# Side-chain replacements in a minibinder against a DUF6455 domain protein

A helical surface that mixes nonpolar and charged side chains sets a binder two chemical tasks: it must cover the nonpolar groups while leaving each nearby charge either water or a suitable partner. The DUF6455 domain-containing protein from Rhodobacterales posed this problem for a 94-residue minibinder. All structures and binding outcomes described here were computed, and none was tested by experiment.

Target sequence: MPRLGQIMTHFRLVQQMGKTTGTDVVAAHRKGYLSQQDWADMIEFCRGCSWAKECPNWLSRHHAASNAPEACINQQRFAALKALQEQEMR

Starting binder sequence: SMVKDLVEDLEMMVVAVEYLPTDEMMEIGVDFAGFVVEAMIENQGKLSKKEVRRYKRELIELINRLMKVLRKHKKKKLLKRAKKILKRLIEKVN

This is the structural model for those sequences.
Amino acid sequence: MPRLGQIMTHFRLVQQMGKTTGTDVVAAHRKGYLSQQDWADMIEFCRGCSWAKECPNWLSRHHAASNAPEACINQQRFAALKALQEQEMR
Amino acid sequence: SMVKDLVEDLEMMVVAVEYLPTDEMMEIGVDFAGFVVEAMIENQGKLSKKEVRRYKRELIELINRLMKVLRKHKKKKLLKRAKKILKRLIEKVN
């Protein structure tokens, strides 16, 4: 039985959401703010997200945003990482 | 640059594969590594010599990390593919 929400599709959605919201997930991982487990969980959560069908449309309409939309299952993780990122830039 | 973005994407793919090495994840990791290496080969002429050296080194490290996972999980067919990708990177990127 094929799995809903193919891994590569959701990998790209999570990456793009980070880029759109100004959350540098690569830097976060390199600095120890985002573990391997945290990252894999974000992808798996996105694969189970009920809003995932609409997510590409939202991303196409928003080149930049302060926060991920409430409907994004990873919204709180992105917000937490962005807060840490901004604290470091001070 | 497009190459920098792809190398960073591959890093995050390898991170995911290392934590959750399902058969599907390992196969996608190898496929994506191949895609990134081909993009590097095709686009290295747009990069400075310093950039080429840096991205080549980073790609070698990422593919080696991927191969370690494949070896641990005894994925001989995928490991052969990853070795071919690594060889191609070394031979085709200056």
């Amino acid at each position: 039985m094929p799995r809903l929400g193919q891994i590569m599709t959701h990998f790209r959605l999570v990456q793009q959401m980070g880029k759109t919201t100004g959350t540098d997930v690569v830097a976060a991982h390199r600095k120890g703010y985002l573990s391997q487990q945290d990252w894999a969980d974000m992808i798996e959560f996105c694969r189970g997200c009920s809003w995932a069908k609409e997510c590409p449309n939202w991303l196409s309409r928003h080149h930049a945003a302060s926060n991920a939309p409430e409907a994004c299952i990873n919204q709180q993780r992105f917000a937490a990482l962005k807060a840490l990122q901004e604290q470091e830039m001070r | 640059s497009m190459v920098k973005d792809l190398v960073e994407d591959l890093e995050m793919m390898v991170v995911a594969v290392e934590y959750l090495p399902t058969d599907e994840m390992m196969e996608i990791g190898v496929d994506f590594a191949g895609f990134v290496v081909e993009a590097m080969i095709e686009n290295q002429g747009k990069l400075s010599k310093k950039e080429v050296r840096r991205y080549k080194r980073e790609l070698i490290e990422l593919i080696n990390r991927l191969m370690k996972v494949l070896r641990k999980h005894k994925k001989k067919k995928l490991l052969k593919r990853a070795k071919k990708i690594l060889k191609r990177l070394i031979e085709k990127v200056n």

Each design was made from, and compared with, the best design up to that point, called the reference. The starting binder was the first reference, and all replacements were in the binder.

## M12L

Following M12L, the target was predicted to be bound less well than by the reference. In the binder's first helix, methionine lay against target F11, V25, V26, H29 and W39. Leucine kept most of these contacts and a backbone hydrogen bond to W39 but lost H29, suggesting that its shorter, branched side chain lacked the necessary reach.

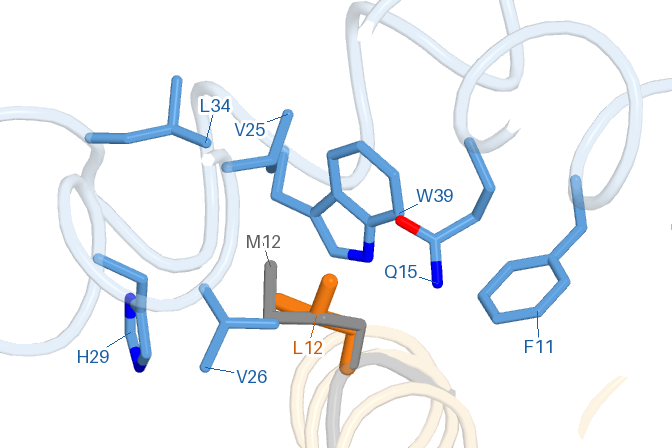
M12L near target F11, V25, V26, H29 and W39, with the old side chain gray, the new one orange and target residues blue. Dashes in these pictures mark polar contacts in a single prediction; the description keeps to bonds found in a majority of the models.

## E24Y

The E24Y replacement hurt predicted binding severely. Glutamate in the binder's second helix had rested on target I7, whereas tyrosine lay against target R3. Losing a negative charge near target arginines, or adding a bulky ring, may have been responsible.

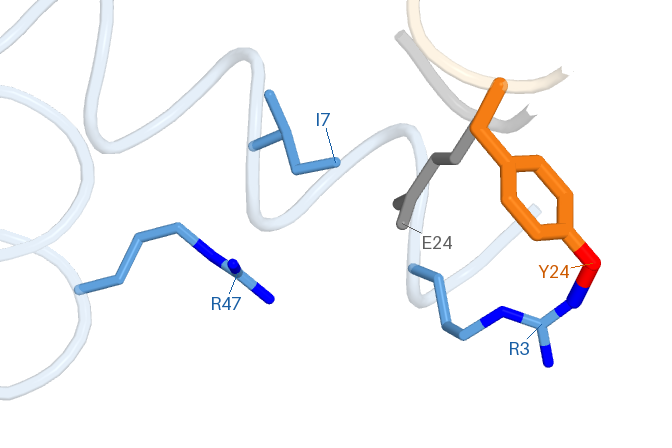
E24Y with target R3, I7 and R47.

## E11K

For E11K, the computed consequence was much worse binding. The first-helix glutamate had formed a salt bridge with target R30, and the lysine variant could not be placed reliably on the target. Reversing the charge probably turned an attraction into a repulsion.

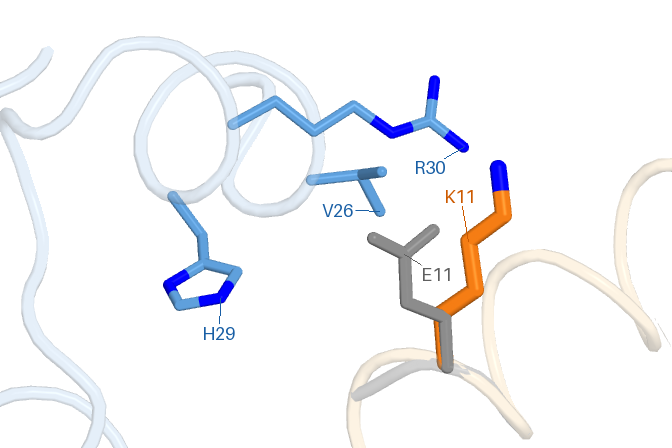
E11K overlaid on the reference pose, with target V26, H29 and R30.

## D9V

D9V was expected to weaken binding greatly. Aspartate in the first helix had made a hydrogen bond to target Q15 and a salt bridge with target K19. Valine, capable of neither, touched target M8, while contacts with target F11 shifted from binder M12 to binder A16 and M25. The new nonpolar contacts apparently could not make up for the polar ones.

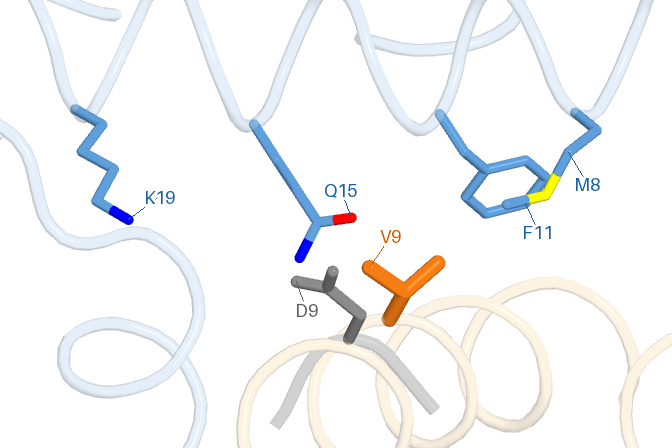
D9V with target M8, F11, Q15 and K19.

## F35G

After F35G, the modelled binder held the target better than the reference did. Neither residue at this second-helix position made a lasting target contact, but binder F32 gained one with target F11. Removing a large ring may have given its neighbour room to settle. This design became the reference.

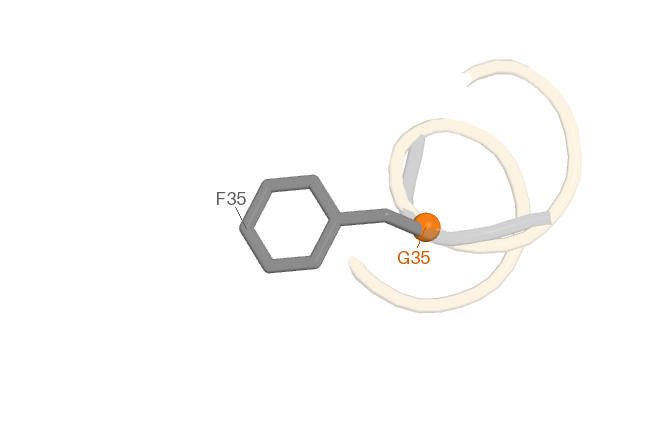
F35G, with no target residue near enough to be drawn.

## R65I

The R65I replacement was neutral for predicted binding and was not retained. Arginine in the binder's third helix had only grazed target Q36, and isoleucine made no persistent contact, so there was probably little to lose.

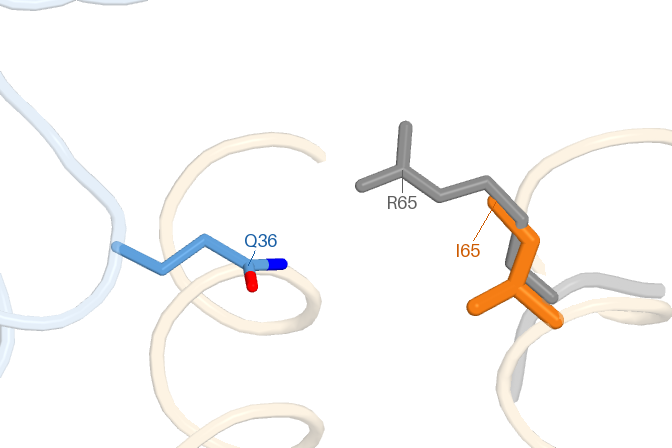
R65I with target Q36.

## Y19A+E27K

With Y19A+E27K, computed binding improved. Tyrosine at the end of the first helix had covered target Q36, Q37 and A40, whereas alanine reached only Q36. Position 27, in the second helix, had no stable target contact with either charge, and binder F32 lost its contact with target F11. These contacts did not explain the gain, and neither replacement could be credited alone. Both joined F35G in the reference.

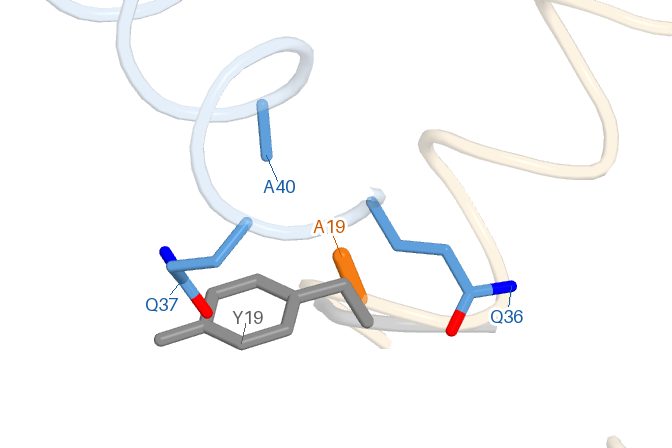
Y19A with target Q36, Q37 and A40.

## M25Y

M25Y was expected to improve binding. Tyrosine preserved the contact between this second-helix position and target I7, and also lay against target E44 and formed a hydrogen bond with it. Binder E24 gained a salt bridge with target R47. A ring tipped with a hydroxyl group seemed well suited to this boundary between nonpolar and charged surface, and M25Y was carried forward.

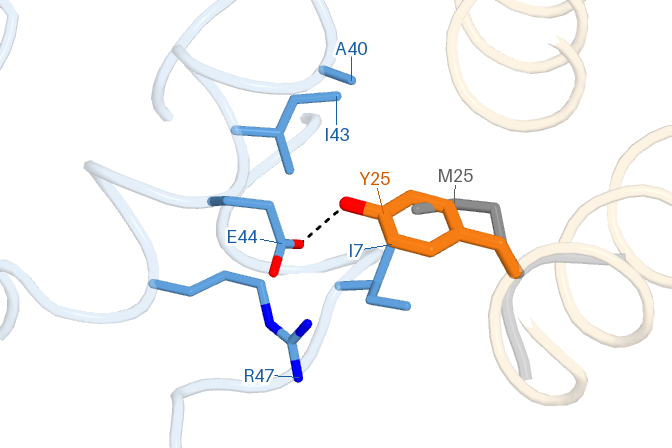
M25Y with target I7, A40, I43, E44 and R47.

## M13V+A16I

Following M13V+A16I, the target was predicted to be bound more weakly than by the reference. Both positions lay in the first helix. Valine kept the methionine's contacts with target M8 and F11, and isoleucine pressed against target F11, W39 and I43, where alanine had only skimmed the surface. Crowding, or the poor helix propensity of two β-branched residues, may have outweighed the added contact.

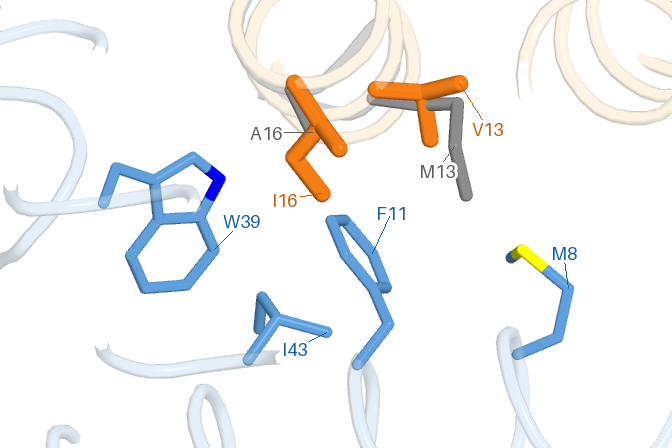
M13V+A16I with target M8, F11, W39 and I43.

## E24D

The E24D replacement made little difference to modelled binding and was not kept. The shorter aspartate lost the salt bridge with target R47 and most of the contact with target I7. Set beside E24Y, this suggested that negative charge or modest size mattered more here than either particular contact.

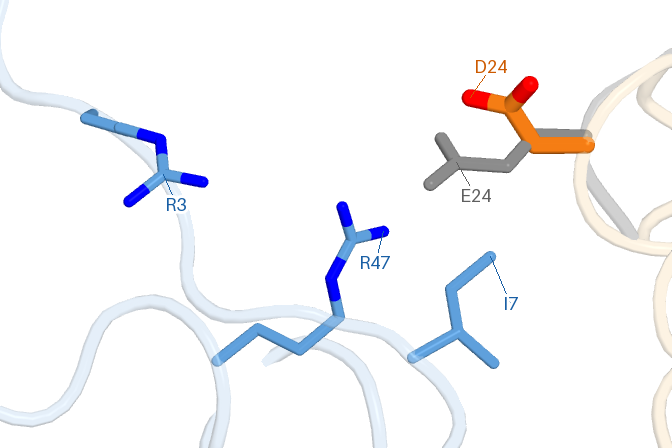
E24D with target R3, I7 and R47.

## V15Y+L20Y

In the case of V15Y+L20Y, predicted binding worsened. At first-helix position 15, tyrosine kept the valine's contacts with target H29, Q36 and W39, added S35, and formed hydrogen bonds to the target backbone at L34 and Q36. At loop position 20, tyrosine added target A40 to the leucine's contact with E44. Binder E11 also engaged target H29. The richer contacts did not account for the loss, although fitting two large rings may have introduced strain.

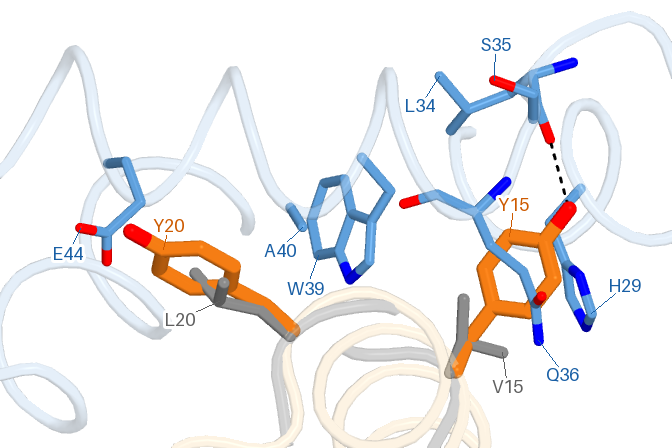
V15Y+L20Y with target H29, L34, S35, Q36, W39, A40 and E44.

## F32I

F32I was expected to leave binding much as it was. Isoleucine, like phenylalanine, lay against target M8 from the second helix, so an aromatic ring appeared unnecessary. Binder D9 gained a salt bridge with target R12, while binder E24 lost its bridge with target R47. The reference was unchanged.

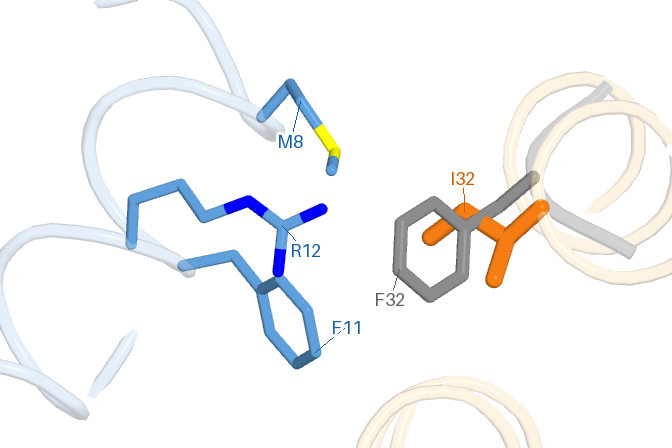
F32I with target M8, F11 and R12.

## M13F+A19Y

After M13F+A19Y, the target was predicted to be bound about as well as by the reference. Phenylalanine added target I7 to the contacts with M8 and F11, and the restored tyrosine regained target Q37 and A40. The bridge from binder E24 to target R47 was lost. The larger side chains brought no net benefit, although opposing effects could not be excluded, and neither was retained.

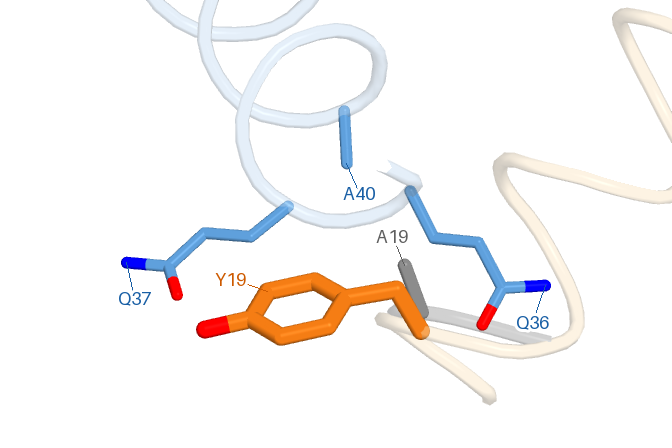
A19Y with target Q36, Q37 and A40.

## M12I+R65E

The M12I+R65E pair hurt computed binding badly, and no reliable model of the complex emerged. Binder M12 had been nestled among target residues including F11 and W39, whereas binder R65 had merely brushed target Q36. Given the earlier results at both positions, the β-branched isoleucine was the likelier cause, but the charge reversal could also have contributed.

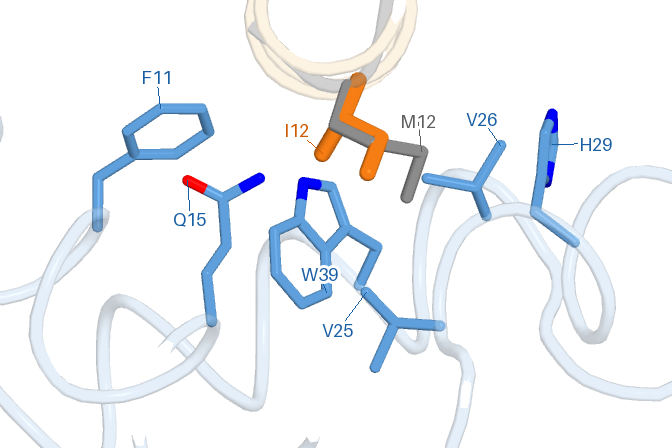
M12I overlaid on the reference pose, with target F11, V25, V26, H29 and W39.

## E8D+F32M

With E8D+F32M, predicted binding held. Aspartate in the first helix kept the glutamate's contact with target V26 and added a salt bridge with target R30, while methionine reached target F11 as well as M8. Binder E24 lost its pairing with target R47. Both replacements preserved the general chemistry of their positions, which may explain the tolerance. Neither was carried forward.

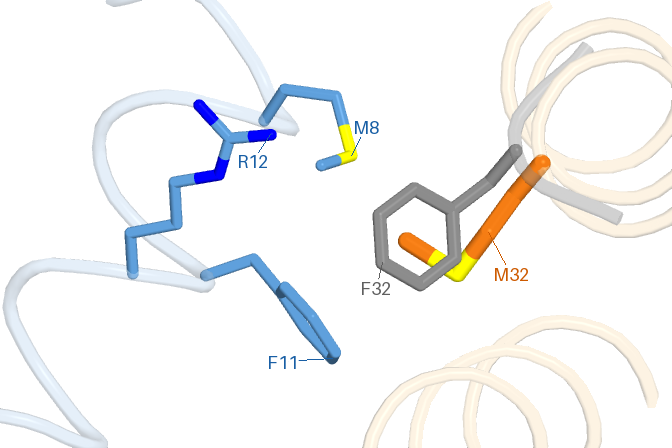
F32M with target M8, F11 and R12.

## Y25R

Y25R was expected to weaken binding sharply. Arginine formed a salt bridge with target E44, but gave up the tyrosine's contact with target I7 and brought a positive charge close to target R47. Repulsion and lost nonpolar packing probably cost more than the ion pair supplied.

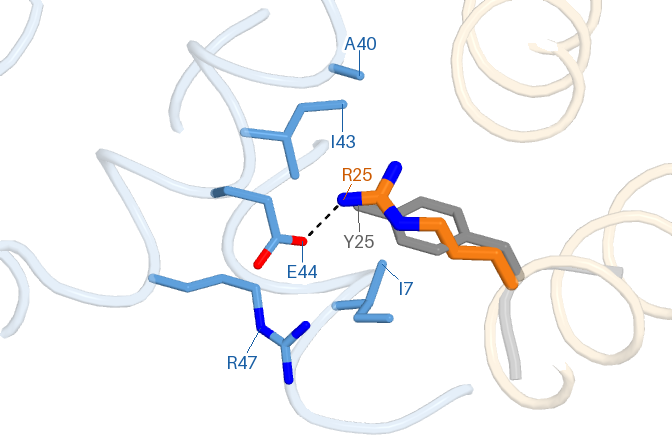
Y25R with target I7, A40, I43, E44 and R47.

## E8D

Following E8D alone, the modelled binder held the target about as well as the reference did. Aspartate again kept target V26 and paired with target R30. The extra bridge may have added little because binder E11 already partnered that arginine. The reference kept its glutamate.

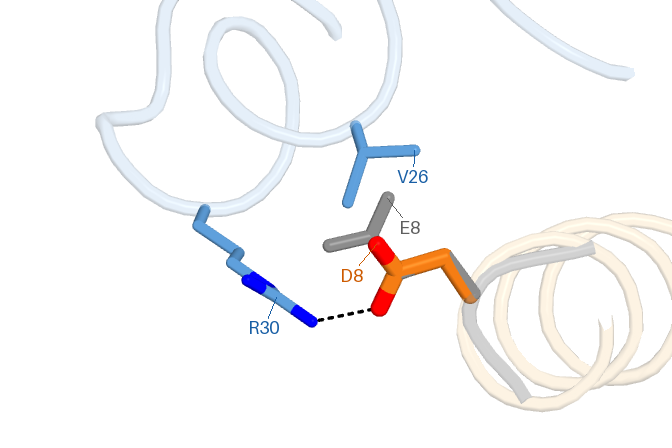
E8D with target V26 and R30.

## R65V

The R65V replacement was neutral for computed binding and was not adopted. Valine lost the arginine's marginal contact with target Q36, against which binder E18 now packed. As with R65I, the position appeared peripheral to the interface.

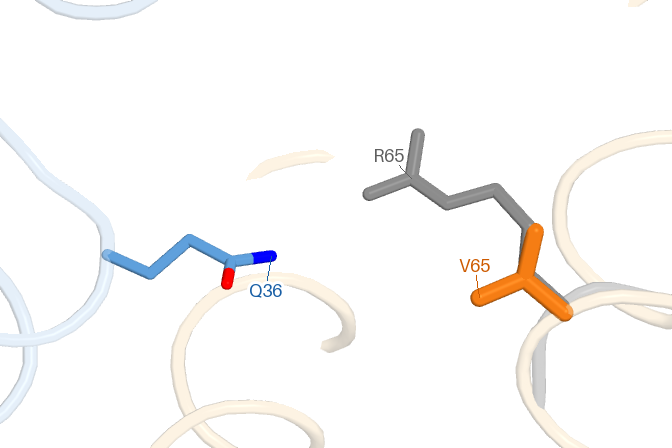
R65V with target Q36.

## Y19A+M25Y+E27K+F35G

The best design overall carried Y19A+M25Y+E27K+F35G. It was predicted to bind far better than the starting binder, and its interface was modelled with confidence.

Final binder sequence: SMVKDLVEDLEMMVVAVEALPTDEYMKIGVDFAGGVVEAMIENQGKLSKKEVRRYKRELIELINRLMKVLRKHKKKKLLKRAKKILKRLIEKVN

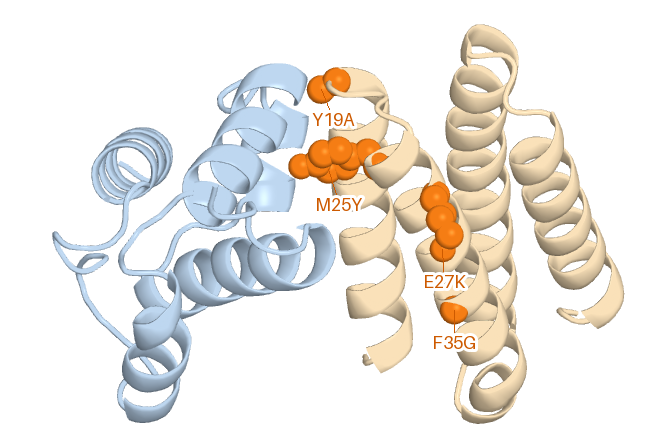
The whole final complex, with the target pale blue, the binder pale orange and the side chains of Y19A+M25Y+E27K+F35G as orange spheres.

## What the predictions favored

On the binder's first helix, the predictions favored a flexible methionine at position 12, among target F11, V25, V26, H29 and W39. They also favored acidic residues at positions 9 and 11, facing target Q15 and R30, while binder M13 and V15 extended the nonpolar contact. On the second helix, the preferred residues were tyrosine at 25, spanning target I7 and E44, either acid at 24, a nonpolar side chain at 32 against target M8, and glycine over phenylalanine at 35. Binder A19 and K27 were favored as a pair.

The replacements to avoid, on these predictions, were branched residues at binder position 12, loss of the acids at 9 or 11, tyrosine at 24 and arginine at 25. Paired β-branched residues at 13 and 16 and paired tyrosines at 15 and 20 were also disfavored. Additional contacts alone were a poor guide to predicted binding, which seemed to depend more on matching each side chain's shape and charge to all of its target neighbours.